# Substitutions in a nanobody directed at an Arcanobacterium DUF3263 protein

A tryptophan, the second of an adjacent pair, marks the site considered here on a DUF3263 domain-containing protein from Arcanobacterium. It lies on a largely helical surface, where aromatic side chains of a 125-residue nanobody (VHH) gather around it. All structures and binding outcomes described here are computed, not measured.

Target sequence: MESVEKDNPNQLTSIEEKVLTIEESWWKLAPTKDRAITQELGISPMKYYIILSRMLEDKRVWKAKPVLVDRLRRLRDAKADERQLRR

Starting nanobody: QVQLQESGGGTVQPGGSLKLSCSAAPEIVRRAIFMGWFRQAPGQEREFVAGIYWSDGTTYYADSVKGRFTISRDNAMNAVYLQMNSVKAEDTAVYYCAAFVLDLNTPLLMTYLYWGQGTQVTVSS

Numbering runs sequentially along each chain and follows no antibody scheme. The tryptophan is target W27, which meets binder F34, F48, Y53 and Y60, while its neighbor W26 meets binder F38 and F100. The binder's CDR3 covers target Y49, L75 and K79, among others. Salt bridges join binder R30, E45 and D56 to target E82, R35 and R71, respectively.

## T106E+M110Y+T111S

With T106E+M110Y+T111S in CDR3, the nanobody is predicted to be a far poorer binder than the starting design. Originally, binder T106 hydrogen-bonds to target K79 through both backbone and side chain, M110 rests against target M46 and Y49, and T111 hydrogen-bonds to the same tyrosine. The variant cannot be placed reliably on the target, so its contacts are unknown. The added charge or the rigid ring may disturb the loop, and the starting design is kept.

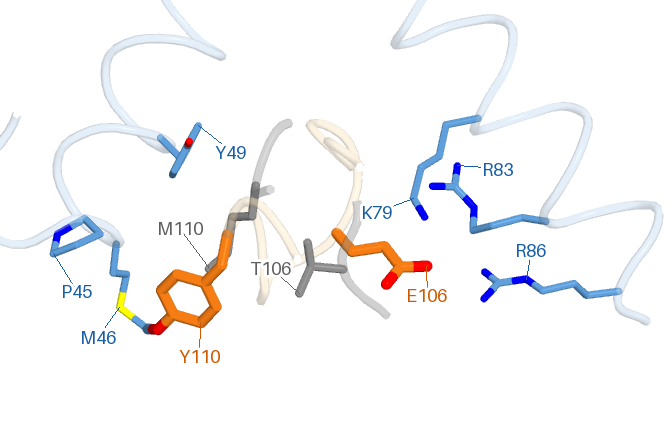
Binder M110Y and T106E near target M46, Y49, K79 and R83, with old side chains in gray, new ones in orange and target residues in blue. Throughout, dashed lines are the polar contacts of just the one model drawn; the text counts only contacts that most of the models share.

## T111S+L113F

Introducing T111S+L113F into the starting design brings a decline in predicted binding. In the parent CDR3, T111 hydrogen-bonds to target Y49 and L113 lies against T32 in a target loop. Serine preserves a hydroxyl, whereas phenylalanine demands more room than leucine. Crowding near the loop is plausible, but no dependable model of the complex is available to show it. Neither substitution is adopted.

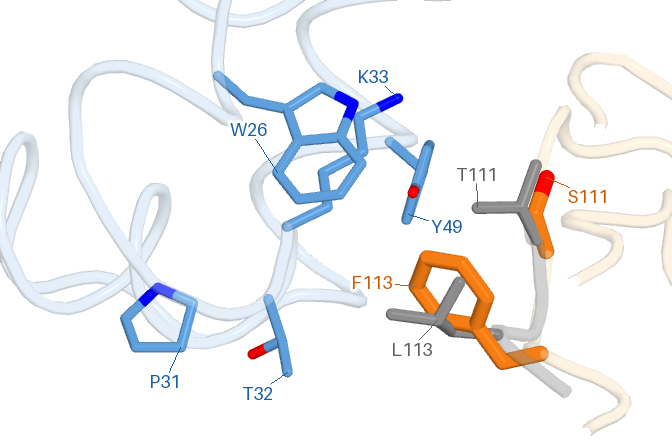
Binder L113F and T111S with target W26, P31, T32, K33 and Y49.

## I33M+F100L

Carrying I33M+F100L, the binder is expected to attach more firmly than the starting design. In CDR1, methionine contacts target L75 as isoleucine does. In CDR3, leucine keeps the phenylalanine's contact with target W26 but gives up target K33, and binder T106 loses its side-chain hydrogen bond to target K79.

These losses do not explain an improvement. Leucine may fit more easily beside the tryptophan, although its effect cannot be separated from that of I33M. This variant becomes the best design so far.

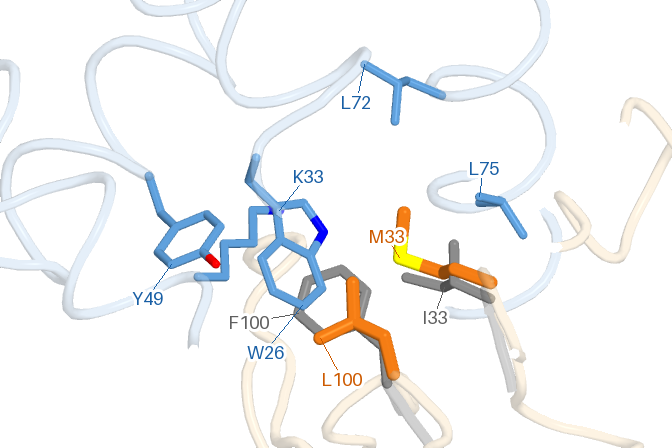
Binder F100L and I33M with target W26, K33 and L75.

## Y60F+T111Y

Compared with the best design so far, Y60F+T111Y is computed to be worse. In CDR2, F60 still lies against target W27, though without the tyrosine hydroxyl. In CDR3, Y111 exchanges the threonine's hydrogen bond to target Y49 for packing against that residue. Binder Y53 gains a hydrogen bond to the backbone of target E23, and binder L104 gains packing with target R83. The lost polar contact may matter more than these additions, and the variant is set aside.

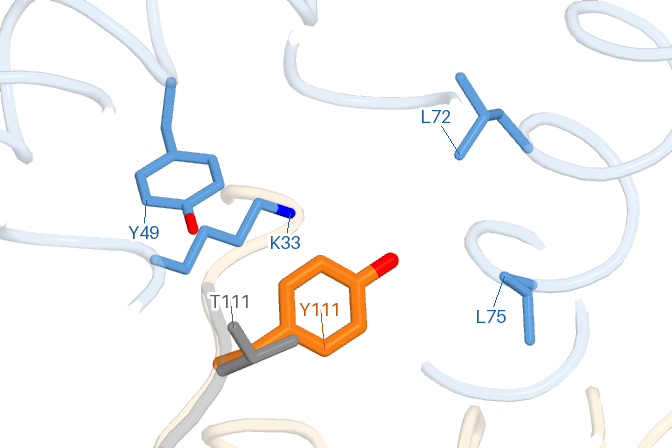
Binder T111Y among target K33, Y49, L72 and L75.

## S55Q+Y60S

In the modelled complex, the S55Q+Y60S variant binds less favorably than the best design so far. Both positions are in CDR2. Binder S55 only grazes target R71, while the longer glutamine reaches target L75. Replacing Y60 removes a ring from target W27 and leaves a serine in marginal contact with target W27 and K28.

Binder Y53 picks up contact with that tryptophan and hydrogen bonds to the target backbone at E23 and E24, which may not make up for the missing aromatic surface. The pair is dropped.

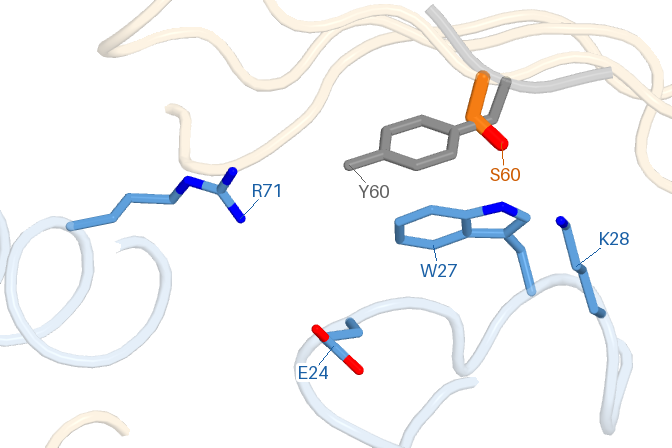
Binder Y60S with target E24, W27, K28 and R71.

## T111W+L113V

T111W+L113V yields what is predicted to be a much poorer binder than the best design so far. The parent CDR3 uses T111 to hydrogen-bond to target Y49 and L113 to cover target W26 and T32. Tryptophan replaces a small hydroxyl-bearing residue with a bulky ring system, and valine has less reach than leucine. Either could spoil the fit, but the variant's position on the target is uncertain. It is not carried forward.

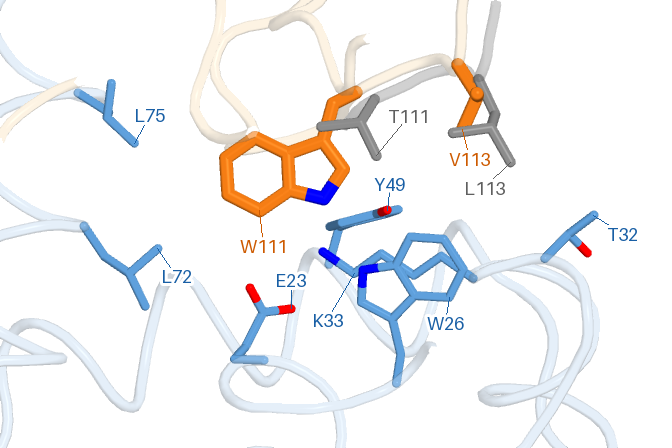
Binder T111W and L113V with target W26, T32, K33 and Y49.

## D56Q+L100M+L109E

Introducing D56Q+L100M+L109E produces a steep decline in computed binding, and the best design so far stands. Beforehand, D56 in CDR2 forms a salt bridge with target R71. In CDR3, L100 touches target W26 and L109 nestles among target L52, L72, L75 and R76.

No trustworthy arrangement emerges for the variant. On chemical grounds, glutamine cannot keep the salt bridge, and a glutamate among leucines would shed water at considerable cost. The contribution of L100M is unresolved.

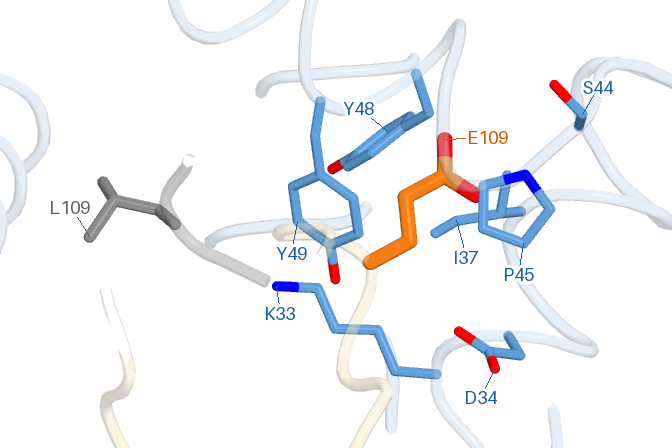
Binder L109E, overlaid on the earlier design's pose, with target K33, D34, I37, Y48 and Y49.

## M33F+L100W

With M33F+L100W, the nanobody is expected to hold the target far less firmly than the best design so far. The substitutions put larger, stiffer rings where M33 of CDR1 meets target L75 and L100 of CDR3 meets target W26. Overfilling is a reasonable inference, although the modelled complex is too uncertain to reveal a clash. Both are discarded.

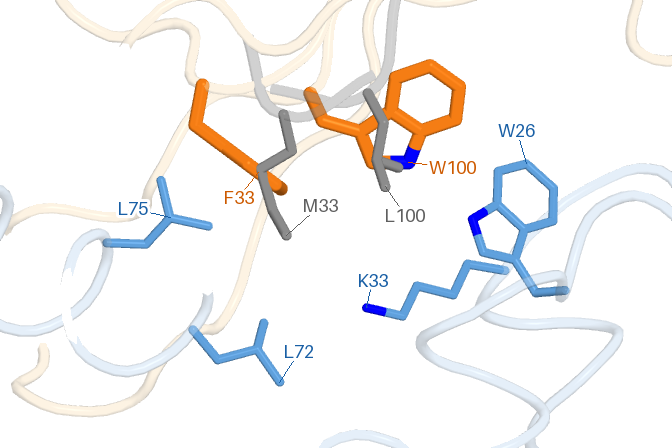
Binder M33F and L100W with target W26, K33, L72 and L75.

## Y60K+L113I

Against the best design so far, the prediction for Y60K+L113I is far worse. In CDR2, a flexible cation replaces the ring that lies on target W27, in a neighborhood that already contains target K28 and R71. In CDR3, isoleucine branches closer to the backbone than the leucine that contacts target W26 and T32. Charge, lost packing or altered shape could each contribute, but the new contacts cannot be assigned. The I33M+F100L design remains the parent.

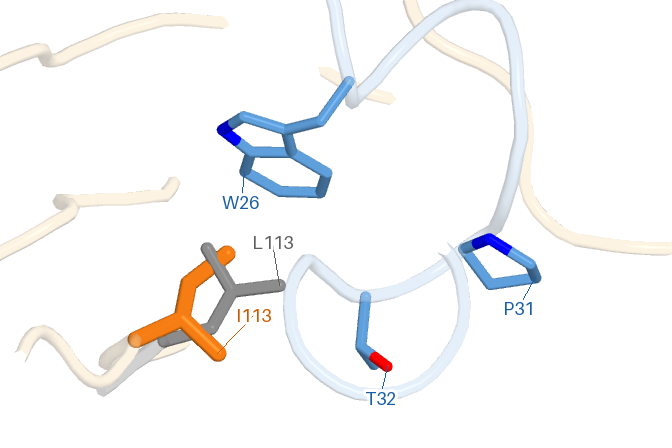
Binder L113I beside target W26, P31 and T32.

## M33I+L108V+T111S

Modelled with the target, the M33I+L108V+T111S variant binds more favorably than the best design so far. Position 33 in CDR1 returns to isoleucine and still touches target L75. In CDR3, V108 preserves the packing against target Y49 and the backbone hydrogen bond to target K79, and S111 preserves the hydrogen bond to target Y49. Binder T106 regains its side-chain bond to target K79, while binder L102 loses contact with target L75.

Smaller side chains that do the same work may let the loop settle more comfortably. T111S also occurs in earlier unfavorable variants, so it does not ensure a gain. The new best design so far differs from the start by F100L+L108V+T111S.

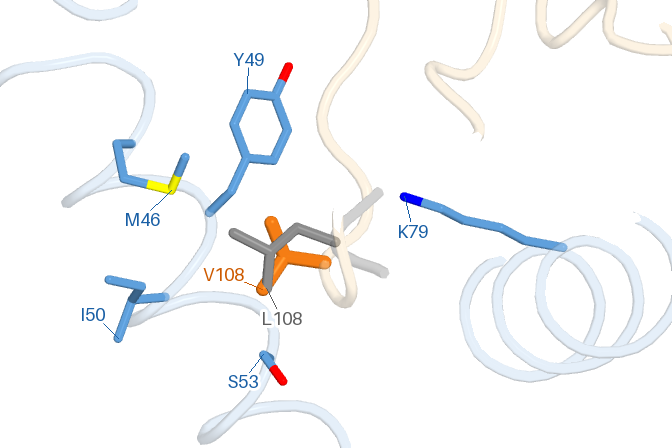
Binder L108V with target M46, Y49, S53 and K79.

## V29T+L113F

The nanobody bearing V29T+L113F is predicted to be a far poorer binder than the best design so far. Position 29 in CDR1 has no persistent target contact as either residue, and F113 in CDR3 meets target W26 and T32 just as leucine does. The contacts therefore do not explain the large loss. The recurrence of L113F in an unfavorable variant suggests an awkward fit, but V29T could also alter the shape of CDR1. Neither is kept.

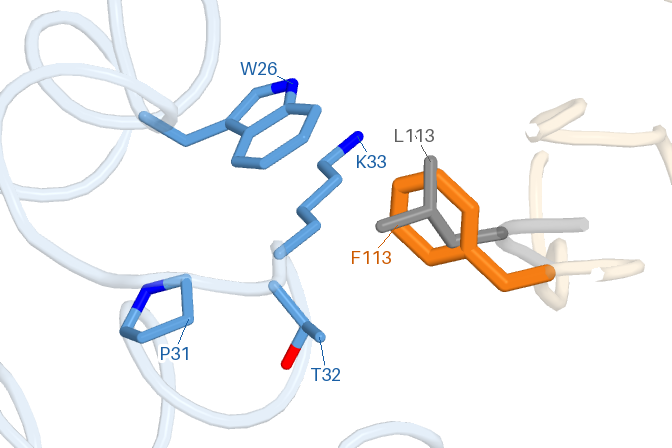
Binder L113F beside target W26, P31, T32 and K33.

## S55D+M110Y

Adding S55D+M110Y to the best design so far lowers predicted binding. In CDR2, a serine that only brushes target R71 becomes an aspartate paired with target R74. In CDR3, M110 spans target P45, M46 and Y49, whereas tyrosine retains only Y49. Binder T106 also gains a backbone hydrogen bond to target R83. Flexible methionine may follow this nonpolar patch better than a flat ring can, and the variant is rejected.

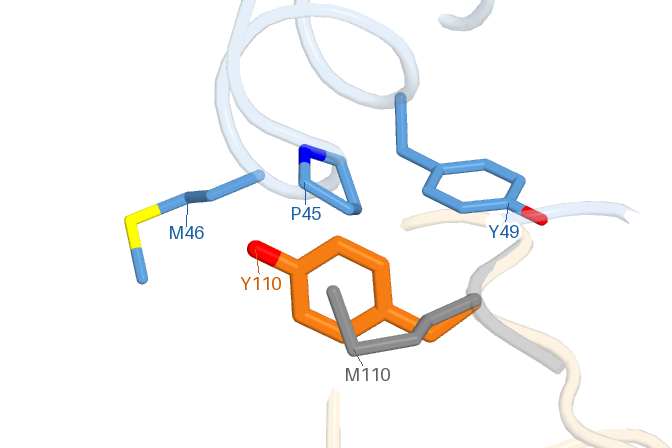
Binder M110Y with target P45, M46 and Y49.

## S55D+P107E

Carrying S55D+P107E, the binder is expected to attach less firmly than the best design so far. D55 again trades a glancing contact with target R71 for a salt bridge to target R74. In CDR3, P107 skims target K79 and R83, and its replacement forms a salt bridge with the latter. Exposed ion pairs often yield little because water competes for the charges, and removing proline may loosen the loop. The parent is retained.

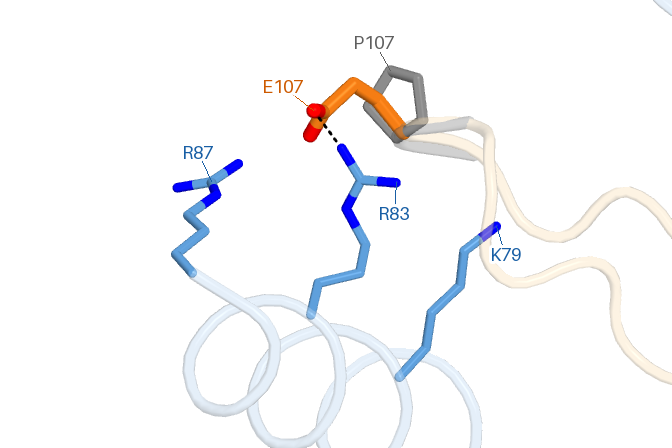
Binder P107E near target K79, R83 and R87.

## S55D+T106E

Relative to the best design so far, S55D+T106E is computed to be worse. D55 now forms salt bridges with target R71 and R74, where serine has almost no contact. In CDR3, E106 keeps the backbone hydrogen bond to target K79 but loses the side-chain one, and binder L102 shifts from target K79 to L75.

Every variant containing S55D is unfavorable, so the aspartate may carry a cost of its own, though it is never tested alone. This pair is also left behind.

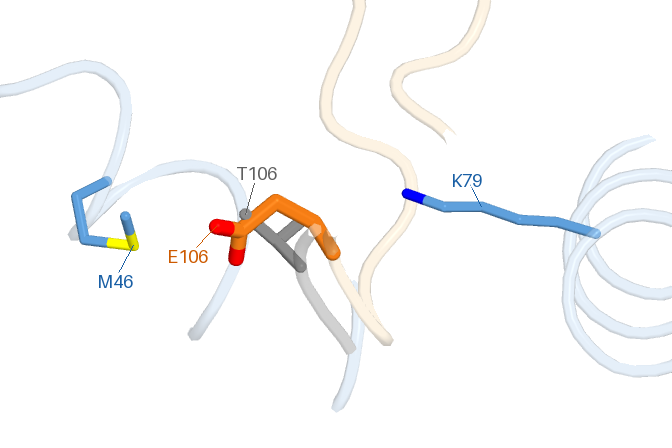
Binder T106E with target M46 and K79.

## T106S+L113Q

In the computed complex, the T106S+L113Q variant binds more favorably than the best design so far. Within CDR3, S106 lacks the threonine's side-chain bond to target K79 but makes backbone hydrogen bonds to target K79 and R83. Q113 maintains the leucine's contact with target W26 and T32 and adds a hydrogen bond to the backbone of target P31.

Binder framework residues R46 and W115 also come to rest on that proline. Binder L102 regains target L75, while binder L109 loses target L72. Glutamine plausibly suits the target loop because its methylene groups pack while its amide reaches a backbone carbonyl, but the gain belongs to the pair. Both are carried forward.

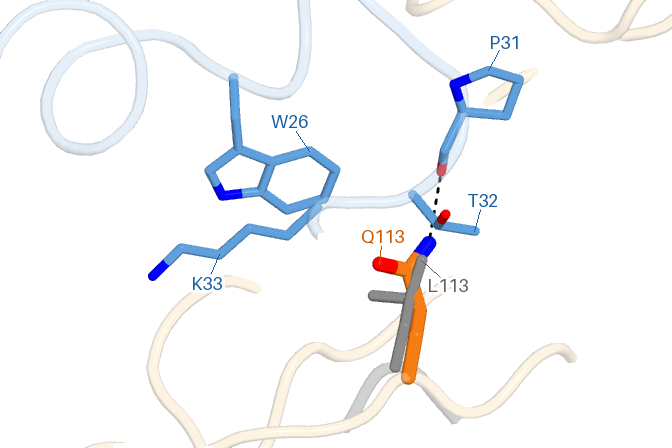
Binder L113Q beside target W26, P31, T32 and K33.

## Y53T+Q113V

Y53T+Q113V is predicted to make a much poorer binder than the best design so far. In CDR2, T53 still contacts target R71, with a smaller side chain. In CDR3, V113 scarcely reaches target W26 and loses both the packing on target T32 and the hydrogen bond to target P31. Elsewhere, binder R46 and L104 part from target P31 and R86, respectively, and binder Y60 loses a hydrogen bond to target R71. Valine appears too short for this site, though Y53T may share responsibility. Neither is retained.

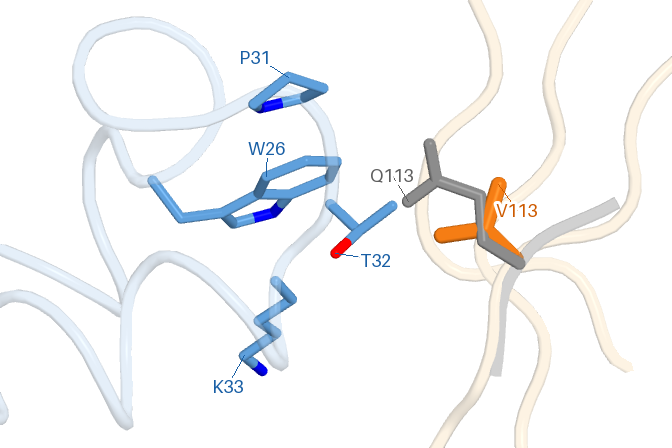
Binder Q113V beside target W26, P31, T32 and K33.

## F100L+T106S+L108V+T111S+L113Q

The best design overall carries F100L+T106S+L108V+T111S+L113Q, all in CDR3. It is predicted to bind far better than the starting nanobody, and its interface is modelled with confidence.

Final nanobody: QVQLQESGGGTVQPGGSLKLSCSAAPEIVRRAIFMGWFRQAPGQEREFVAGIYWSDGTTYYADSVKGRFTISRDNAMNAVYLQMNSVKAEDTAVYYCAALVLDLNSPVLMSYQYWGQGTQVTVSS

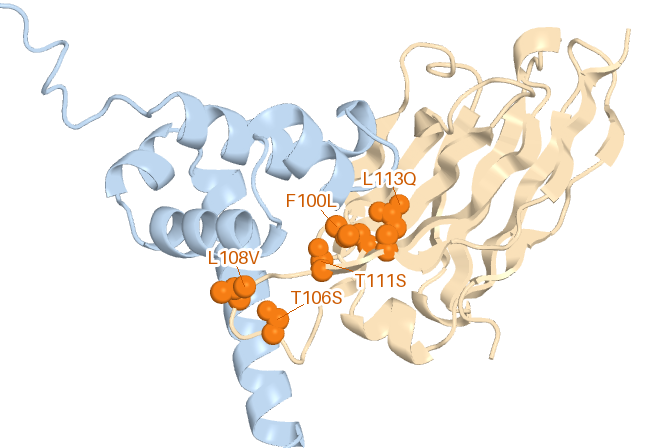
The whole final complex, with the target in pale blue, the binder in pale orange and side chains that differ from the start as orange spheres.

Because substitutions are always tested in combination, preferences at single positions remain inferences. Around target W26 and W27, the predictions favor keeping binder aromatics F34, F38, F48 and Y60, with a medium-sized leucine at position 100. At target P31 and T32, they favor a glutamine at binder position 113 that can both pack and hydrogen-bond.

Around target Y49 and L75, the favored binder offers aliphatic I33, V108 and L109, flexible M110 and a small hydroxyl at position 111. It engages target K79 and R83 largely through the CDR3 backbone, with a small neutral residue at 106 and proline at 107, and keeps the salt bridges from E45 and D56 to target R35 and R71.

The predictions disfavor variants that put aromatic rings at binder positions 110, 111 or 113, install F33 together with W100, replace Y60, place valine or isoleucine at 113, or charge position 109. They also disfavor added acids at 55, 106 and 107, even where these form new salt bridges with the target's arginines.